# Fitting a minibinder to a Roseateles surface antigen domain

How does a small helical protein cover an uneven, oily surface without stranding polar groups away from water? That is the problem posed by this site on a surface antigen domain-containing protein from Roseateles, where helices and strands present aromatic and aliphatic side chains among polar and charged ones.

Target sequence: MTLGPPAQAAGWIAALKNTPAESFDDEDLQMFLAAGVKALNAEGTPEVVNWSNPATGAAGRFKELRRTETKDGRTCKRLQIWVSMKKWGEKSSVWMACKSEQGRWGLAAAK

Starting binder, 76 residues: SDYKEFAKGAIEALRNNADFFNMAIAYKVARFHTRQLKKESSDDPKKRAQLDRILELLENGEFEDAQREFEKFLSQ

All structures and outcomes here are computed, and none is confirmed by experiment. Each mutant is made from the current lead, the best design so far. Swaps are always in the binder, and target residues are identified as such.

## Mutant 1

Does Asn17Phe/Phe21Tyr/Phe63Trp do anything to binding?

Prediction: Yes, it weakens it, and no reliable pose emerges. In the starting design, Phe21 on the second helix nestles among target Pro20, Val83, Lys91, Ser92 and Ser93. Phe63 lies against target Trp12, while loop residue Asn17 has no lasting contact. An added hydroxyl or a larger ring could crowd either contact, but the effects cannot be separated.

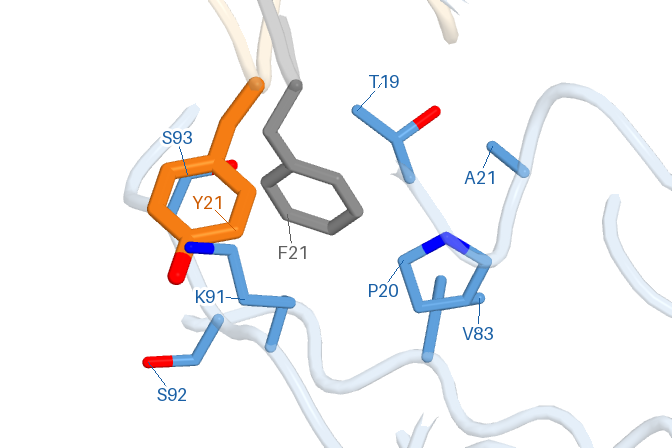
Phe21Tyr is overlaid on the earlier pose near target Pro20, Val83 and Lys91, with the old side chain gray, the new one orange and target residues blue. These views use one predicted model apiece and draw its polar contacts as dashes; the description keeps to bonds found in a majority of the models.

## Mutant 2

Where does His33Gln/Asn60Gln stand relative to the current lead?

Prediction: About level, so neither swap is kept. His33 rests on target Leu33, which glutamine only grazes, and either amide at position 60 merely brushes target Ala9 and Trp12. Binder Phe6 and Val29 gain contact with target Leu33, perhaps offsetting losses elsewhere.

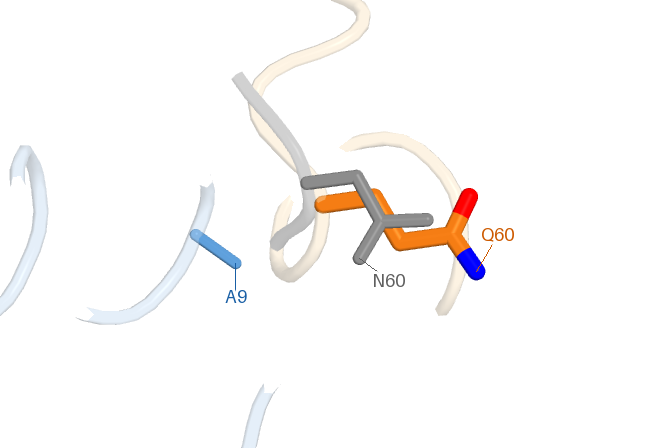
Asn60Gln is shown beside target Ala9.

## Mutant 3

Does Phe32Met outperform the current lead at binding?

Prediction: No, it underperforms badly, with no dependable pose. Phe32, on the second helix, covers target Leu29, Gln30 and Leu33. Methionine is also hydrophobic, so this lone swap suggests that the patch favors a broad, rigid ring over a flexible chain.

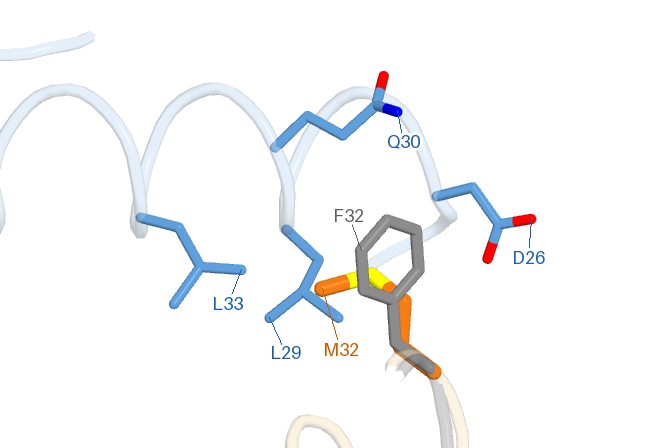
Phe32Met is overlaid on the earlier pose near target Leu29, Gln30 and Leu33.

## Mutant 4

How does Ser1Arg bind compared with the current lead?

Prediction: Far more weakly, and its placement is uncertain. The terminal serine only skims target Arg104. A second arginine there could bring charge repulsion, though so faint a contact hardly explains so large a loss.

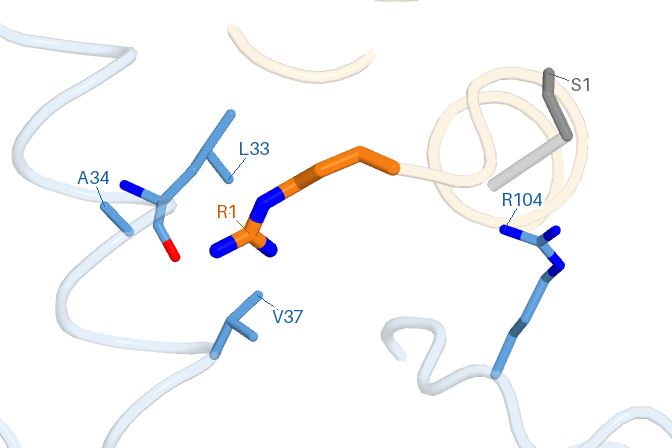
Ser1Arg is overlaid on the earlier pose near target Val37 and Arg104.

## Mutant 5

Does Glu5Phe/Lys28Ile/Glu59Leu sacrifice binding strength?

Prediction: No, strength improves, and this mutant becomes the current lead. Lys28, on the second helix, hydrogen-bonds to the backbone of target Glu22 and Phe24. Isoleucine gives up those bonds but fits against target Pro20, Ala21, Phe24 and Leu29, a largely nonpolar cluster suited to a branched hydrocarbon.

Phe5 settles on target Ser100 and Arg104, where glutamate makes only glancing contacts. Leu59 retains both the backbone hydrogen bond to target Trp12 and the contact with target Ile13. No single swap can claim the gain.

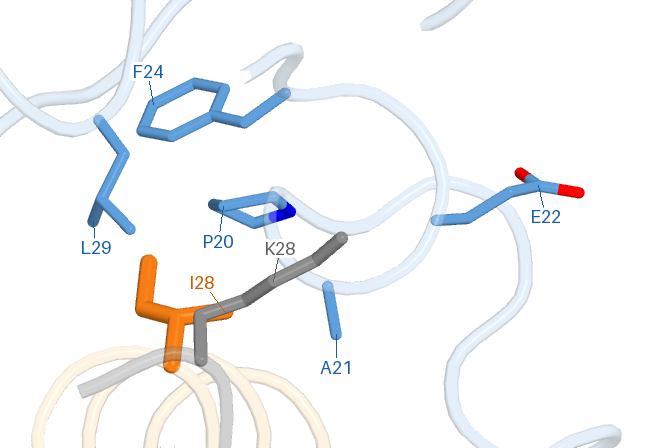
Lys28Ile is shown among target Pro20, Ala21, Glu22, Phe24 and Leu29.

## Mutant 6

Does Phe6Met/Ile28Lys have any effect on binding?

Prediction: Yes, it weakens it. Phe6, on the first helix, leans on target Leu40, whereas methionine just brushes target Leu33 and Trp105. Lys28 recovers a backbone hydrogen bond to target Phe24 but leaves target Pro20 and Ala21. Lost nonpolar packing at either position could be responsible.

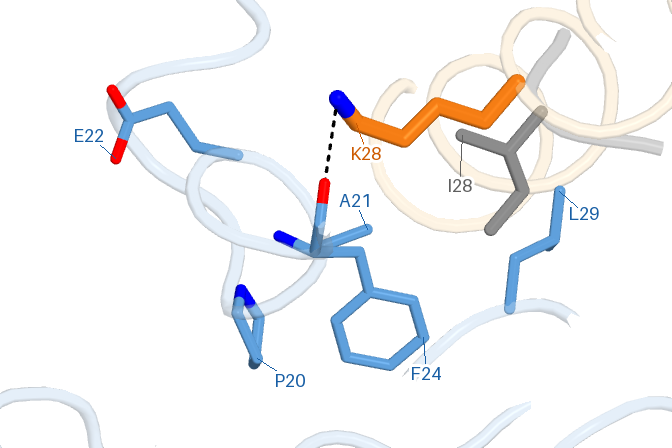
Ile28Lys is shown near target Pro20, Glu22, Phe24 and Leu29.

## Mutant 7

Where does Phe21Tyr/Tyr27Phe/Glu62Gln stand against the current lead?

Prediction: Far behind, without a trustworthy pose. Tyr27 sits against target Trp12 and loses its hydroxyl, while loop residue Glu62 has no stable contact. Phe21Tyr recurs from mutant 1, hinting that the pocket by target Val83 accommodates a hydroxyl poorly, though neither mutant tests it alone.

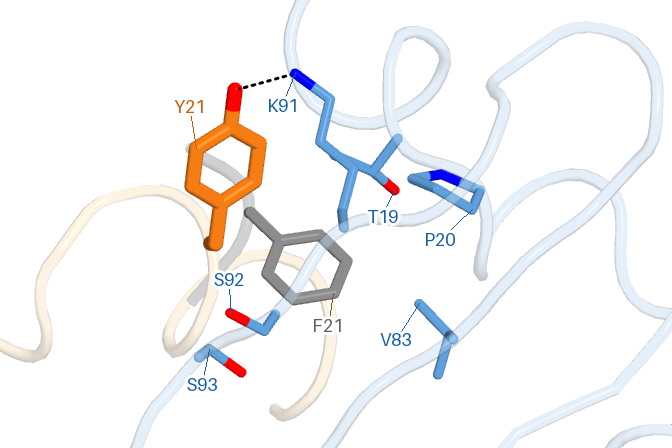
Phe21Tyr is shown among target Pro20, Val83, Lys91 and Ser93.

## Mutant 8

Does Gly9Leu/Asn22Glu/Phe63Tyr outperform the current lead?

Prediction: No, it falls far short and finds no convincing pose. Gly9 lies just within reach of target Leu107, where leucine may not fit. Asn22 hydrogen-bonds to target Ser93 and rests on target Trp95, an arrangement that the longer, charged glutamate could disrupt. Tyr63 adds a hydroxyl to a ring facing target Trp12. Any of these could contribute.

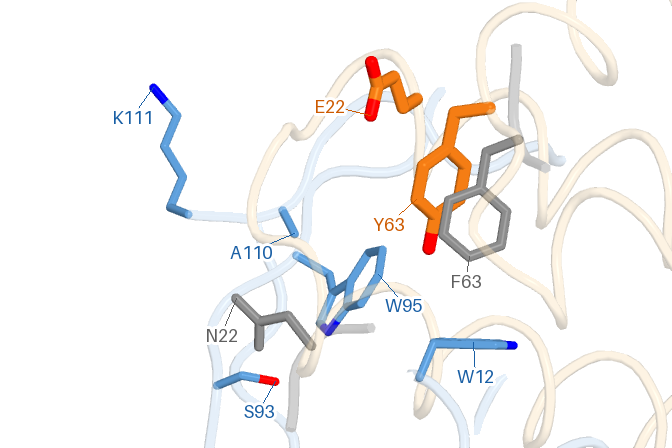
Asn22Glu and Phe63Tyr are overlaid on the earlier pose near target Trp12, Ser93 and Trp95.

## Mutant 9

How does Val29Ile/Gly61Met bind compared with the current lead?

Prediction: Much more weakly, with its pose unresolved. Val29 lightly touches target Leu33 and Leu107, and Gly61 grazes target Trp12. Both swaps add bulk where there may be little room, and methionine may also strain a loop shaped around glycine.

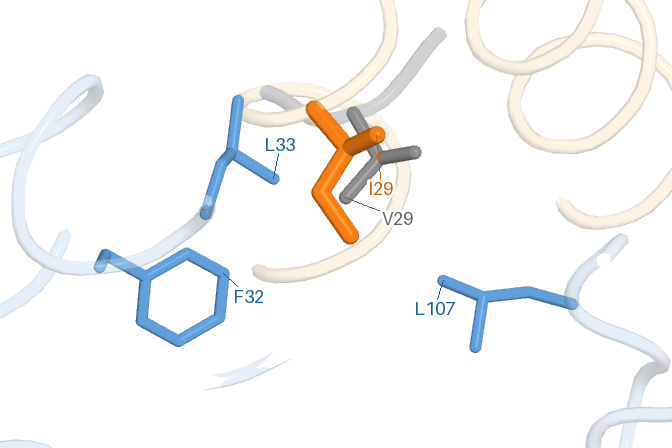
Val29Ile is shown near target Phe32, Leu33 and Leu107.

## Mutant 10

Does Ala18His/Leu59Glu give up binding strength?

Prediction: No, strength improves, and both swaps enter the current lead. Neither alanine nor histidine at loop position 18 holds a target contact. Glu59, restored on the third helix, loses leucine's packing on target Ile13 but keeps the hydrogen bond to target Trp12, which uses the binder's backbone. The contacts do not explain the gain.

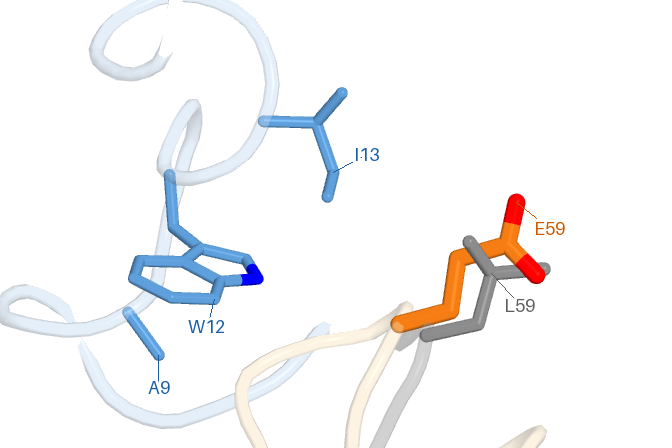
Leu59Glu is shown near target Ala9, Trp12 and Ile13.

## Mutant 11

Does Ile28Lys/Asn60Gln change binding at all?

Prediction: Yes, it weakens it greatly. Lysine bonds to the backbone of target Glu22 and Phe24 but gives up packing on target Pro20, Ala21 and Phe24. Binder Ala24 also shifts from target Thr19 to Leu16. Position 60 stays peripheral, so the lost isoleucine packing is the likelier cause, though it is not isolated.

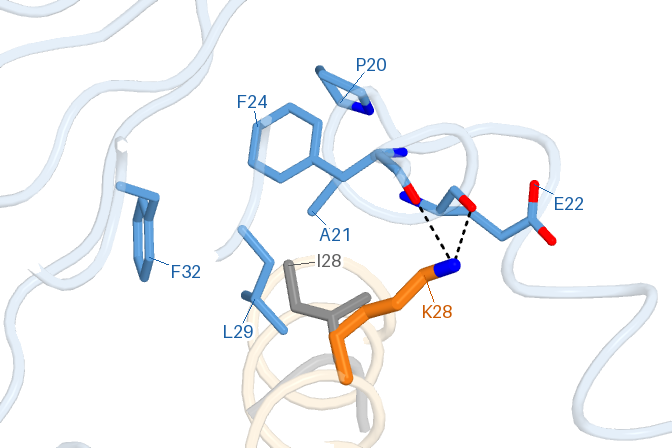
Ile28Lys is shown among target Pro20, Ala21, Glu22, Phe24 and Leu29.

## Mutant 12

Where does Phe21Trp/Tyr27Ser/Glu62Arg stand relative to the current lead?

Prediction: Far behind, and no pose is secure. Tryptophan may overfill the pocket by target Pro20 and Val83, while serine removes the ring that Tyr27 lays on target Trp12. Arg62 reverses a charge at a position with no lasting contact. The loss cannot be divided among them.

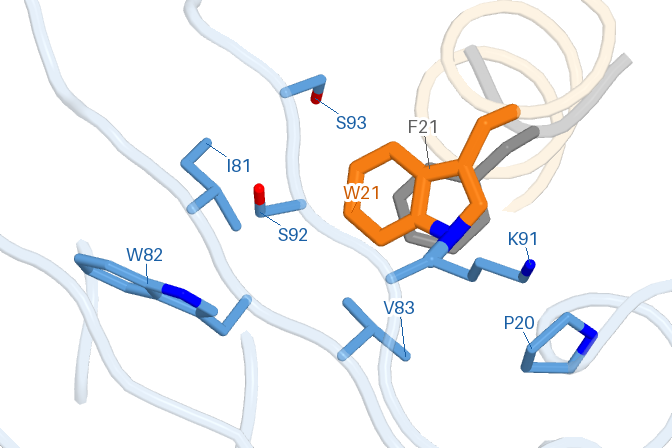
Phe21Trp is shown among target Pro20, Ile81, Val83 and Lys91.

## Mutant 13

Does Phe21Lys/Ile28Tyr outperform the current lead?

Prediction: No, it underperforms severely and cannot be placed reliably. Lys21 replaces a pocket-filling ring with a positive charge near target Lys91. Tyr28 may be too large for the space that isoleucine occupies between target Pro20 and Leu29. Either could unseat the second helix.

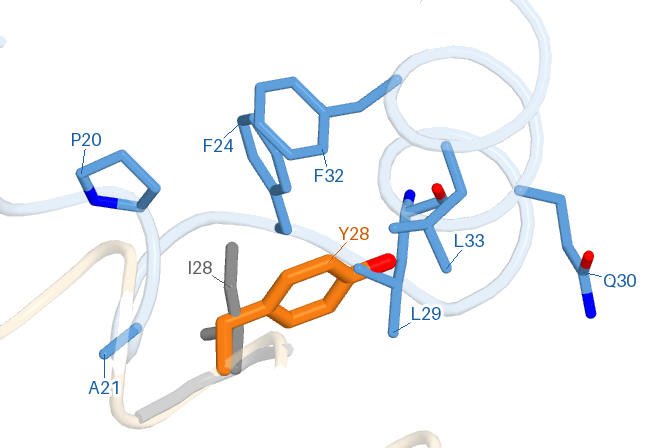
Ile28Tyr is overlaid on the earlier pose near target Pro20, Phe24 and Leu29.

## Mutant 14

How does Ile28Lys/His33Gln/Asn60Gln bind compared with the current lead?

Prediction: About equally well, so the lead stays. Lys28 again trades packing for hydrogen bonds to the target backbone, Gln33 maintains contact with target Leu33, and Gln60 settles on target Ala9.

Only His33Gln separates this design from mutant 11, so it makes up the predicted loss in this setting. The compensation may come from the first helix, where binder Tyr3 now reaches target Leu33 and Val37 and binder Phe6 reaches target Leu33. Isoleucine at position 28 thus appears replaceable when other contacts adjust.

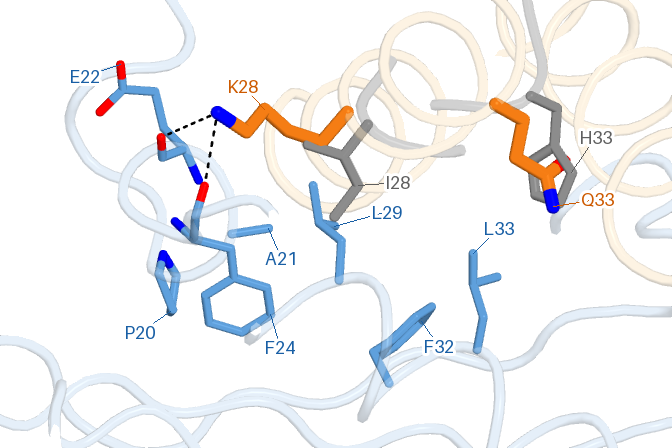
Ile28Lys and His33Gln are shown near target Glu22, Phe24, Leu29 and Leu33.

## Mutant 15

Does Phe5Glu sacrifice binding strength?

Prediction: No, strength improves, making this the current lead. Phenylalanine lies on target Arg104, while the restored glutamate only skims target Ser100 and the stretch from Arg104 to Leu107. A negative charge may suit this arginine-bearing edge, although no salt bridge is seen. The result also suggests that Phe5 is not the source of the gain in mutant 5.

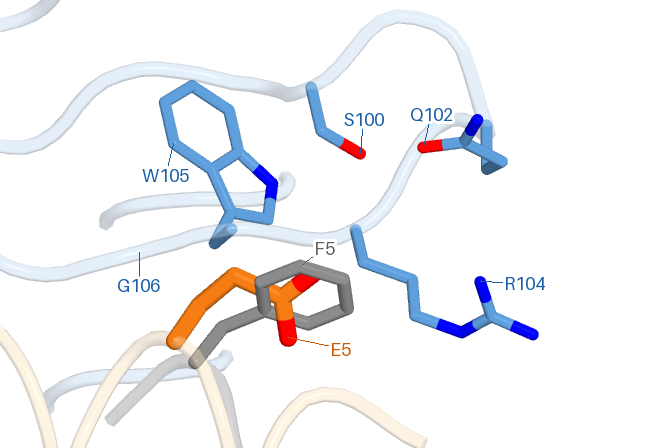
Phe5Glu is shown near target Ser100, Arg104 and Trp105.

## Mutant 16

Does Asn22Trp/Gly61Gln/Glu64Trp do anything to binding?

Prediction: Yes, it weakens it sharply, leaving no credible pose. Tryptophan removes the small amide that bonds to target Ser93, and glutamine enlarges a loop glycine close to target Ala9 and Trp12. Glu64 has no persistent contact, so the first two swaps are the more obvious suspects.

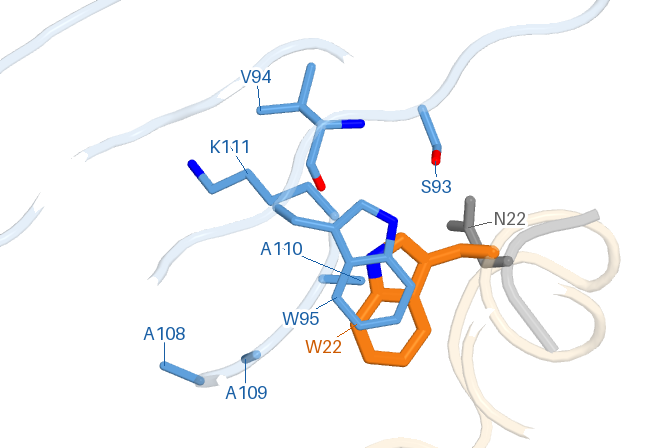
Asn22Trp is overlaid on the earlier pose near target Ser93, Trp95 and Ala110.

## Mutant 17

Where does His18Asp/Asn22Asp stand against the current lead?

Prediction: Far behind, with its pose in doubt. Aspartate matches Asn22 in size but is charged and cannot donate a side-chain hydrogen bond, which may matter beside target Ser93. His18 has no regular contact, yet an indirect effect through its loop remains possible.

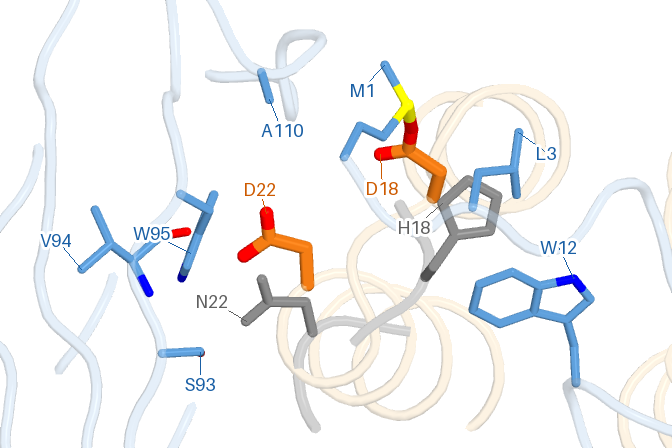
Asn22Asp and His18Asp are shown with target Trp12, Ser93 and Trp95.

## Mutant 18

Does Phe21Trp outperform the current lead?

Prediction: No, it does far worse and lacks a reliable pose. This lone swap is enough to disrupt the modelled complex. The pocket formed by target Pro20, Val83 and Lys91 through Ser93 seems to fit a phenyl ring closely, consistent with the predicted losses in the tyrosine and lysine mutants.

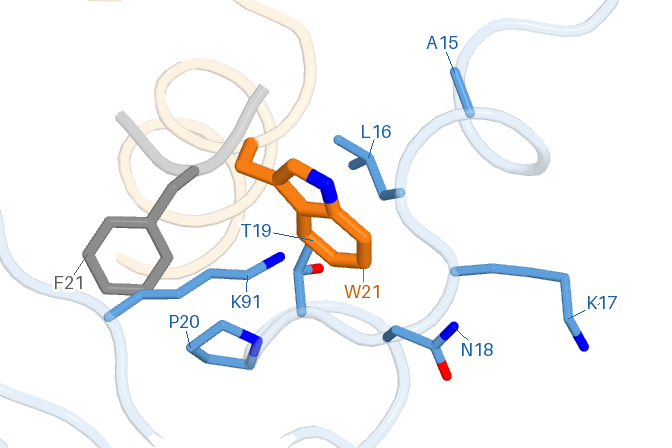
Phe21Trp is overlaid on the earlier pose near target Thr19, Pro20 and Lys91.

## Mutant 19

How does Glu5Arg/Phe20Tyr/Glu59Asp bind compared with the current lead?

Prediction: Far more weakly, with no settled pose. Arg5 brings positive charge toward target Arg104, and Tyr20 adds a hydroxyl to the ring resting on target Ala15. Asp59 could still offer its backbone to target Trp12, but aspartate favors helices less than glutamate does. Their individual effects are unknown.

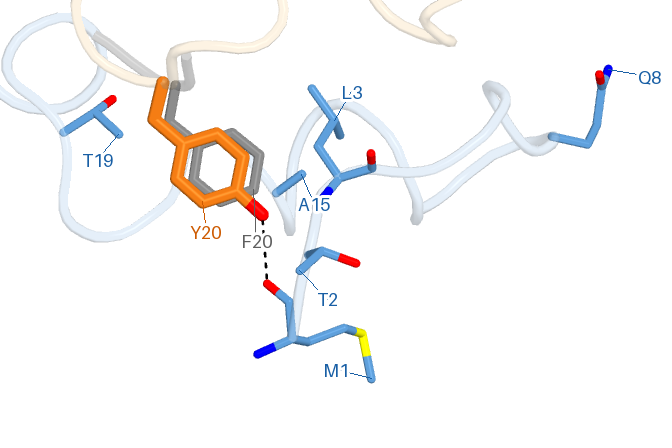
Phe20Tyr is shown near target Gln8, Ala15 and Thr19.

## The resulting design

Mutant 15 is the best design overall, with a confidently modelled interface and far better predicted binding than the start. Only Ala18His and Lys28Ile remain, and neither is tested alone.

Final sequence: SDYKEFAKGAIEALRNNHDFFNMAIAYIVARFHTRQLKKESSDDPKKRAQLDRILELLENGEFEDAQREFEKFLSQ

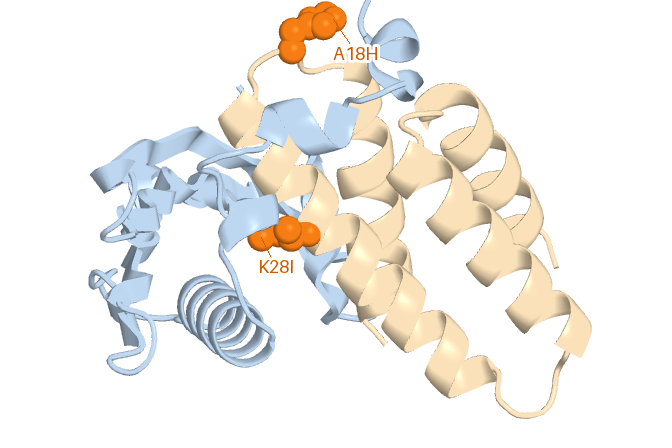
The whole final complex shows the target in pale blue, the binder in pale orange and the side chains that differ from the start as orange spheres.

## What this target wants

The predictions favor a closely fitted, mostly hydrophobic second helix. The clearest preferences are phenylalanine at binder position 21, in the pocket by target Pro20 and Val83, and at 32, across target Leu29 and Leu33. Between them, Ile25 meets target Phe32 and Trp95, and Ile28 fills the cluster around target Phe24. Lysine at 28 keeps pace only in the mutant that also carries Gln33. A small neutral amide at 22 appears to suit target Ser93, though that evidence comes from combined swaps.

Binder Leu14, Met23, Tyr27 and Phe63 surround target Trp12, which also hydrogen-bonds to the backbone of binder residues 58 and 59. On the first helix, Phe6 covers target Leu40 and Leu107, while glutamate is favored over phenylalanine at position 5, near target Arg104.

The predictions argue against enlarging Phe21, replacing Phe32 with methionine or putting arginine at position 1. More tentatively, they discourage arginine at 5, charge or bulk at 22, added hydroxyls on the interface phenylalanines, and larger residues in place of Gly9 or Gly61.